Q: What surface does this nanobody cover on its target, a glutathione S-transferase N-terminal domain-containing protein from Motiliproteus?

Target: MKSVRRALGLGVSVLETLVPRNRKRTLKGLSLYHYPACPYCLRVRFAMHRLGVAVECRDIDRRRRWREQLEGEGGKVQVPCLRIAGGDGDVWLYESAAIVDYLQARAREEGR

Starting nanobody: QVQLQESGGGLVQPGGSLRLSCSASGSTFNIAVMGWYRQALGKQRELVANISSGGNTYYIDSVKGRFTISRDNAKNMVYLQMNSLKPEDTAVYFCNAVRLASYVEGGPEIYWGQGTQVTVSS

This is the structural model for those sequences.
């Protein structure tokens, strides 16, 4: 019984070494509007951790200017919201599911 | 490098329907988000709806239940079905697309169409 558990543990360690290391990458052109206790914001931040990516975070409860920017430029004080910067106008992507889809697609493209 | 062309705008009576279409052409691989914005005369451009490549949608409250966004990823098309139209829906409607950059350090690329006029009047 001990030999089987040891062999299984070694097999797990080999599999872990074959899995690509999770390297954190700061994604340019993105800002996540959030506050830390928001459950939907945590869903996005957990997804970022799982994907090995980082995004500039703007806590709307810590800095009044970010709340004002979200309302005035995004259109609604609702978090999470991902700002995608562009020269001819930004895209303000609301809803945690849509944000996670975007981040997954972004991580997949960059892994190529 | 991506060109967006809207169609389907026009004049319609209150309560009517229109279907907007937007085609993306050029270097259209990896379009992650498509959406519709509108700008009424004298107002700022506002989000109407967007849709991720995974099919997740968002609508502003004033159009929820009346408008439906959809996309055809294979054809690089996005649509906006607009039902129960009201005079306050009168605006120029812009399509947009967010393309993922092919380089790791590159930021996203956002493209905008030229707009199509929607006018709802009695």
């Amino acid at each position: 019984m001990k030999s089987v558990r040891r062999a299984l543990g070694l097999g797990v360690s080999v599999l872990e070494t074959l899995v690509p290391r999770n390297r954190k990458r700061t994604l340019k052109g993105l800002s996540l509007y959030h506050y830390p206790a928001c459950p939907y914001c945590l869903r996005v931040r957990f997804a970022m951790h799982r994907l090995g990516v980082a995004v500039e975070c703007r806590d709307i409860d810590r800095r009044r200017r970010w709340r004002e920017q979200l309302e005035g430029e995004g259109g609604k004080v609702q978090v999470p919201c991902l700002r995608i910067a562009g020269g001819d106008g930004d895209v303000w992507l609301y809803e945690s599911a849509a944000i996670v889809d975007y981040l997954q697609a972004r991580a997949r493209e960059e892994g190529r | 490098q991506v060109q967006l062309q809207e169609s389907g705008g026009g004049l319609v009576q209150p309560g009517g329907s229109l279907r907007l279409s937007c085609s993306a052409s050029g270097s259209t691989f990896n379009i992650a988000v498509m959406g519709w914005y509108r700008q009424a005369l004298g107002k700022q451009r506002e989000l109407v709806a967007n849709i991720s490549s995974g099919g997740n949608t968002y609508y502003i409250d004033s159009v929820k239940g009346r408008f439906t966004i959809s996309r055809d990823n294979a054809k690089n098309m996005v649509y906006l079905q607009m039902n129960s139209l009201k005079p306050e829906d009168t605006a120029v409607y812009f399509c947009n697309a967010v393309r993922l950059a092919s380089y790791v350090e590159g930021g996203p690329e956002i493209y905008w169409g030229q707009g199509t006029q929607v006018t709802v009047s009695s």

A: It covers a largely hydrophobic patch of strands, including target I84, V91, L93 and Y94, and the neighboring helix bearing target D101, Y102 and R106. All three CDR loops and part of the framework take part. The structures and outcomes here are computed from predicted interfaces, not measured. Numbering is sequential along each chain, and mutations are always the nanobody's. Each variant is built on and compared with the reference, the best design so far.

Q: What does V98F+E105Q do in CDR3?

A: Predicted affinity falls sharply. Binder V98 sits against target I84 and V91, while binder E105 only grazes target K28. The variant has no reliable placement. Phenylalanine may crowd the strands, but its effect is not isolated.

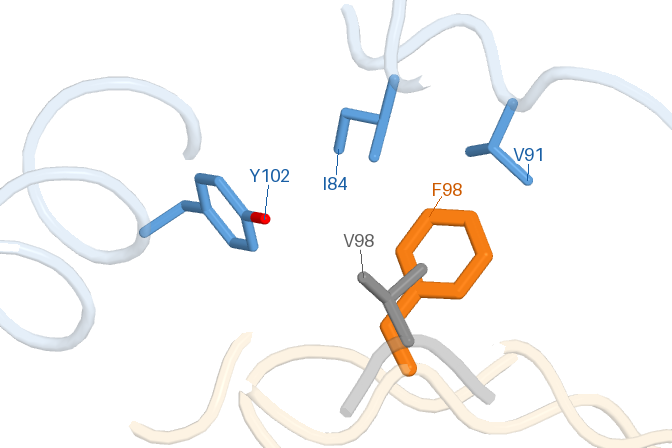
V98F beside target I84, V91 and Y102, with the old side chain gray, the new one orange and target residues blue. Throughout, dashed lines are the polar contacts of just the one model drawn; a bond that most other predictions lack is treated as absent in the text.

Q: And G54Q+I110F, in CDR2 and CDR3?

A: It is far less likely to bind, by the model, and its pose is uncertain. Binder G54 hardly meets target D101, but binder I110 nestles among target I84, G86, D90 and V91, where an aromatic ring may not fit.

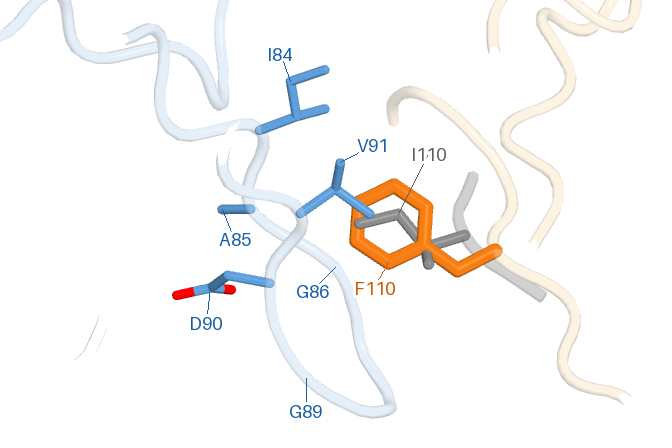
I110F near target I84, G86, D90 and V91.

Q: How about S53F+E105W, in the same loops?

A: Predicted affinity holds level. Binder S53 has no lasting contact, and phenylalanine merely brushes target D101. Tryptophan gives up the faint touch on target K28. Both rings seem too peripheral to matter.

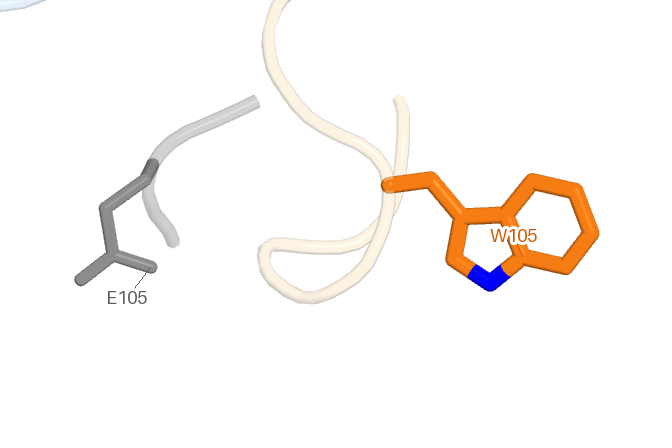
E105W, with the old binder laid onto the new pose and no target residue close enough to draw.

Q: What about V33I+L100R, in CDR1 and CDR3?

A: It comes out behind in the prediction. Isoleucine keeps target L93 and adds target Y102. Arginine retains leucine's contacts with target A105 and E109 but loses target Y102 and R106, perhaps because like charges repel. Binder N30 also loses its hydrogen bond to target E109.

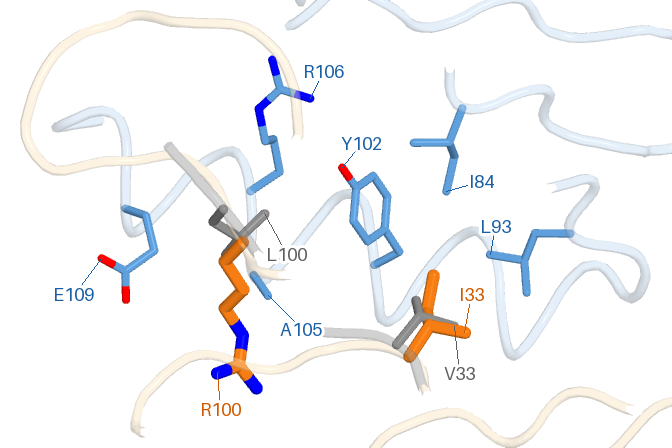
V33I+L100R with target L93, Y102, A105, R106 and E109.

Q: And S52T+P108D, in CDR2 and CDR3?

A: Predicted affinity rises, and this becomes the reference. Threonine preserves serine's hydrogen bond to target D101 and its contact with target A98. Where proline rests on target I84, aspartate instead hydrogen-bonds to target Y102 and forms a salt bridge with target R106. Binder V33 also reaches target Y102, and binder N50 bonds to the backbone of target W92. The charge pairing plausibly helps, though the mutations are not separated.

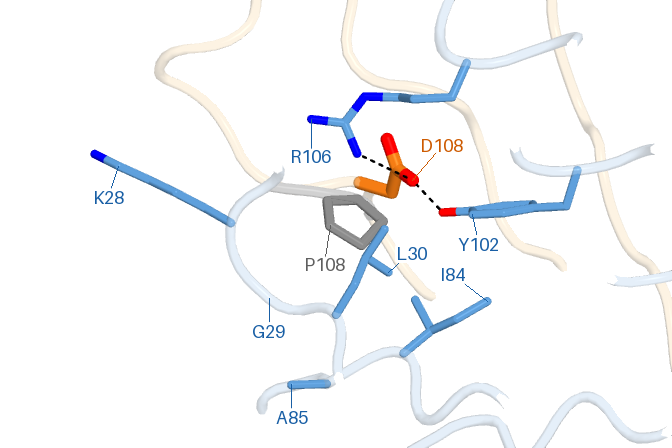
P108D with target I84, Y102 and R106.

Q: What follows from L100M+D108S, both in CDR3?

A: Predicted affinity falls. Methionine keeps target Y102 and A105 but lets go of target R106 and E109. Serine, short and neutral, loses both the salt bridge and the hydrogen bond of aspartate. Binder V33 and I110 shed some packing too. Either mutation could be responsible.

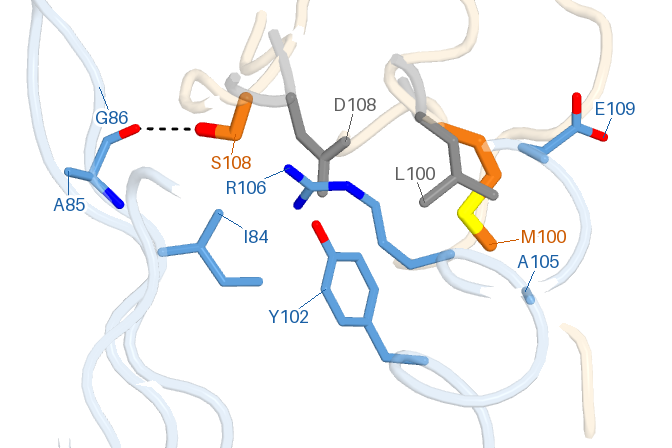
L100M+D108S with target I84, Y102, A105, R106 and E109.

Q: And G54R+N56S, within CDR2?

A: The prediction is about even. Arginine replaces glycine's backbone hydrogen bond to target D101 with a salt bridge. Serine also bonds to target D101 but loses asparagine's contact with target A97. These exchanges may cancel.

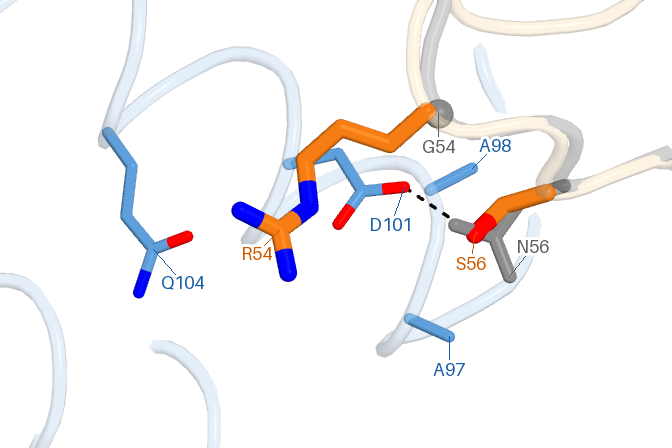
G54R+N56S beside target A97, A98, D101 and Q104.

Q: How does N56W+D108E fare?

A: It is about as likely to bind, by the model. Tryptophan covers target A97 and A98, as asparagine does, and extends to target D101. Glutamate keeps aspartate's bonds to target Y102 and R106, suggesting either acid can serve.

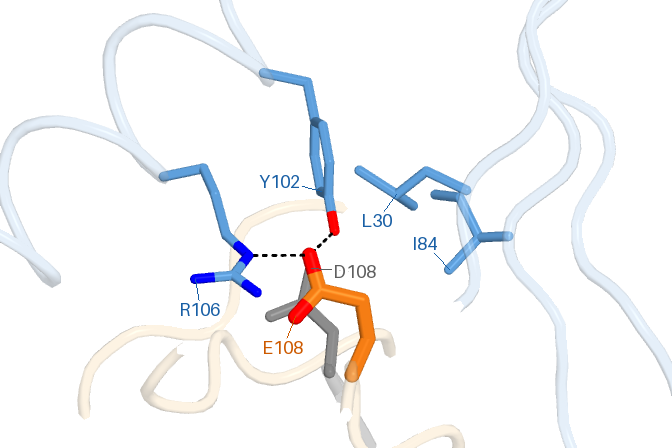
D108E with target L30, I84, Y102 and R106.

Q: And Y58E+D108E, in CDR2 and CDR3?

A: This pair comes out behind in the prediction. Binder E58 keeps tyrosine's contacts with target Y94 and E95 and bonds to their backbone, while binder E108 preserves the salt bridge. However, binder V98 loses target I84, and binder I110 loses target D90. A small shift across the strands may outweigh the added bonds.

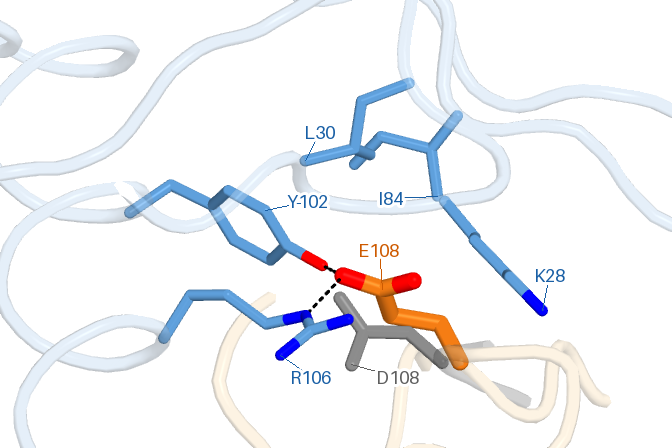
D108E with target K28, L30, I84, Y102 and R106.

Q: What does A32I+V33R do in CDR1?

A: Predicted affinity drops steeply, and no dependable pose emerges. In the reference, both small side chains lie against target Y102, with valine also on target L93. Extra bulk and a buried charge probably suit this hydrophobic spot poorly.

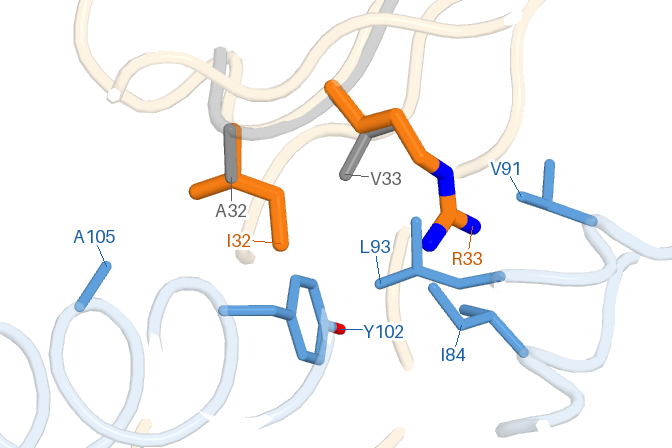
A32I+V33R laid onto the earlier design's pose, near target I84, V91, L93 and Y102.

Q: And N30Y+N96I, in CDR1 and CDR3?

A: Predicted affinity is essentially unchanged. Tyrosine touches target E109 without asparagine's hydrogen bond, and binder position 96 still only skims target V91. Binder N50 loses its bond to target W92, so neither bond appears indispensable.

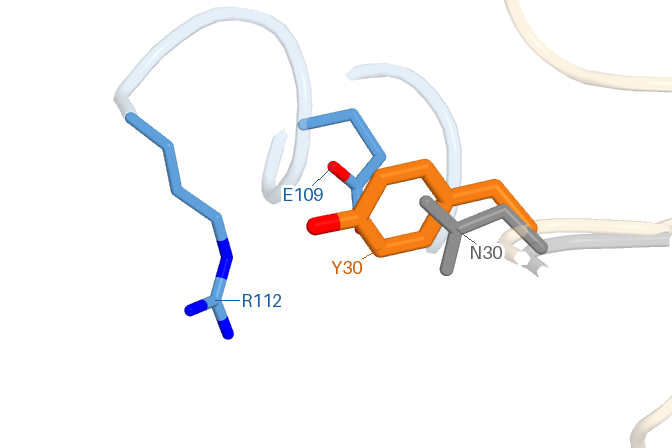
N30Y near target E109 and R112.

Q: What about Y58K+V104Y, in CDR2 and CDR3?

A: It comes out far behind in the prediction. Lysine stays on target Y94 and E95 and forms a salt bridge with the latter, but binder Y104 loses valine's contact with target E110. Binder Y37 and N50 lose their bonds to the backbone of target W92, and binder L47 leaves target Y94. The salt bridge apparently cannot repay a loosened hold on that strand.

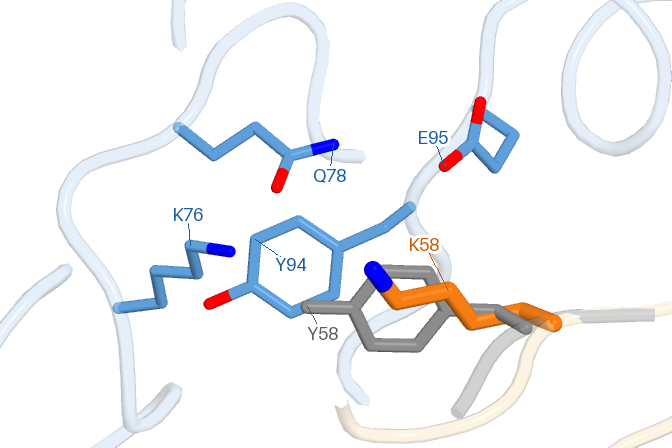
Y58K with target K76, Q78, Y94 and E95.

Q: And G54K+V104A?

A: The prediction shows no real change. Lysine trades glycine's backbone bond for packing against target D101 and a hydrogen bond to target Q104, while binder N56 bonds to target D101. Alanine loses target E110, which suggests that contact is dispensable.

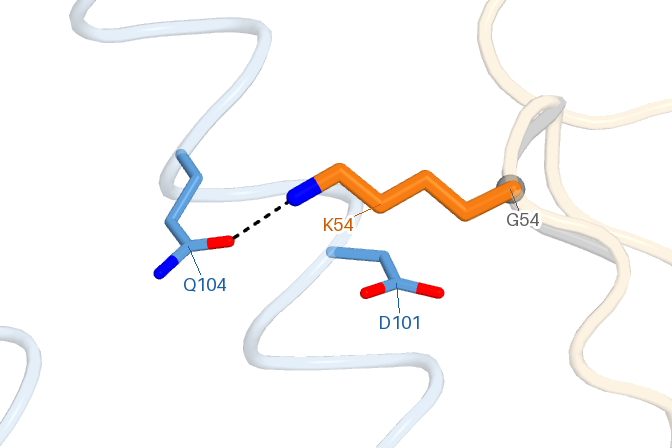
G54K beside target D101 and Q104.

Q: How about Y58D+S102G, in CDR2 and CDR3?

A: Predicted affinity stays about the same. Aspartate retains target Y94 and E95, bonding to the former's backbone, and binder Y59 and I60 pick up target K76. Binder position 102 scarcely reaches target E109 either way. An aromatic ring at binder position 58 therefore seems optional.

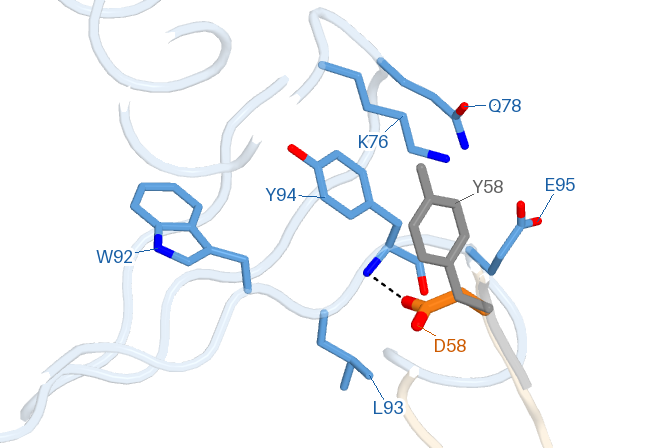
Y58D with target K76, L93, Y94 and E95.

Q: And T52F+N96K?

A: It is much less likely to bind, by the model, with no trustworthy pose. Phenylalanine removes the hydroxyl that bonds to target D101 and may crowd target A98. Lysine also brings charge near hydrophobic target V91, so the cause remains open.

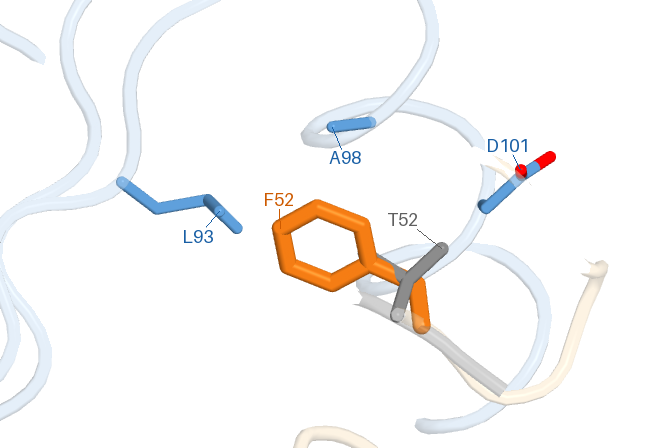
T52F with target L93, A98 and D101.

Q: What about T52N+G107D, in CDR2 and CDR3?

A: Predicted affinity falls a long way, and the placement is again unresolved. Asparagine is polar but may not reproduce threonine's fit against target A98 and D101. Binder G107 only brushes target K28, though replacing it could reshape the loop.

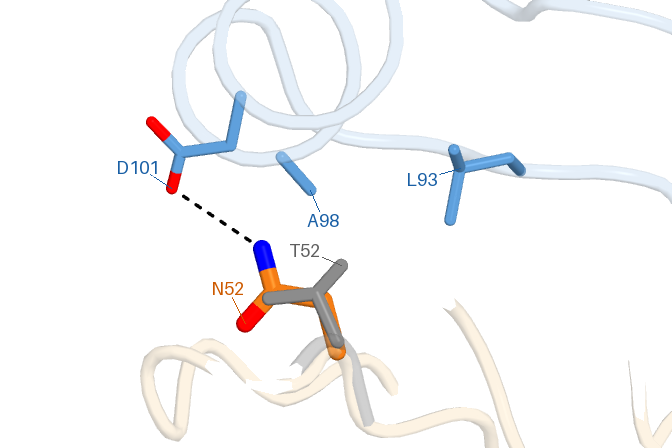
T52N with target L93, A98 and D101.

Q: And G106D+G107P, within CDR3?

A: It comes out ahead in the prediction and becomes the reference. Binder D106 keeps glycine's backbone hydrogen bond to target R106, and proline turns a glancing touch on target K28 into packing. Binder L100 leaves target Y102 and E109 for target R112, which the backbone of binder A101 also bonds to. Binder N30 switches its bond from target E109 to the backbone of target G111. Replacing flexible glycines may settle the loop, though neither mutation is tested alone.

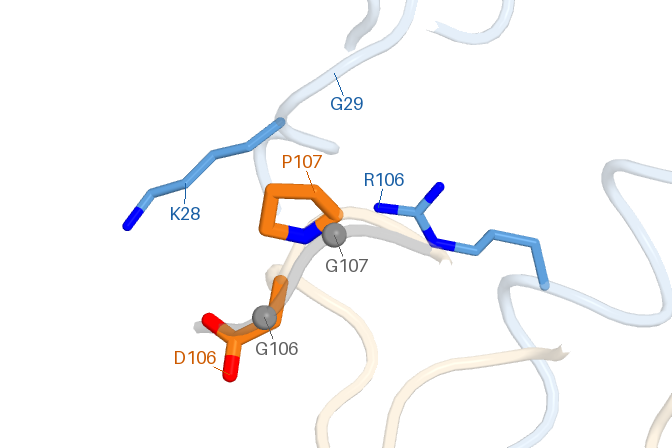
G106D+G107P with target K28, G29 and R106.

Q: Which design is best overall?

A: The one carrying S52T+G106D+G107P+P108D. Its predicted affinity is far above the start's, and its interface is modelled with confidence.

Its sequence: QVQLQESGGGLVQPGGSLRLSCSASGSTFNIAVMGWYRQALGKQRELVANITSGGNTYYIDSVKGRFTISRDNAKNMVYLQMNSLKPEDTAVYFCNAVRLASYVEDPDEIYWGQGTQVTVSS

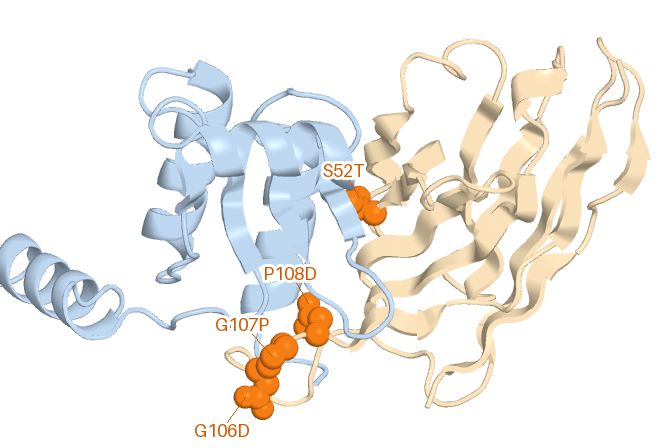
The whole final complex, with the target pale blue, the binder pale orange and side chains that differ from the start as orange spheres.

Q: What does this target want from a binder?

A: Because mutations come in pairs, single-position preferences are inferences. On the target's strands, the predictions favor modest aliphatic side chains, as in binder V33, V98 and I110, with binder Y37 and N50 bonding to the backbone of target W92. Along the helix, they favor a small hydroxyl at binder position 52 for target D101, leucine at binder position 100, and an acid at binder position 108 for target Y102 and R106, preceded by aspartate and proline.

Binder positions 30, 53, 54, 56 and 105 accept some substitutions without predicted gain. The predictions disfavor variants with phenylalanine at binder positions 52, 98 or 110, asparagine at 52, serine at 108, or positive charge at 33, 58 or 100. Above all, they favor polar pairings that leave the packing on the strands intact.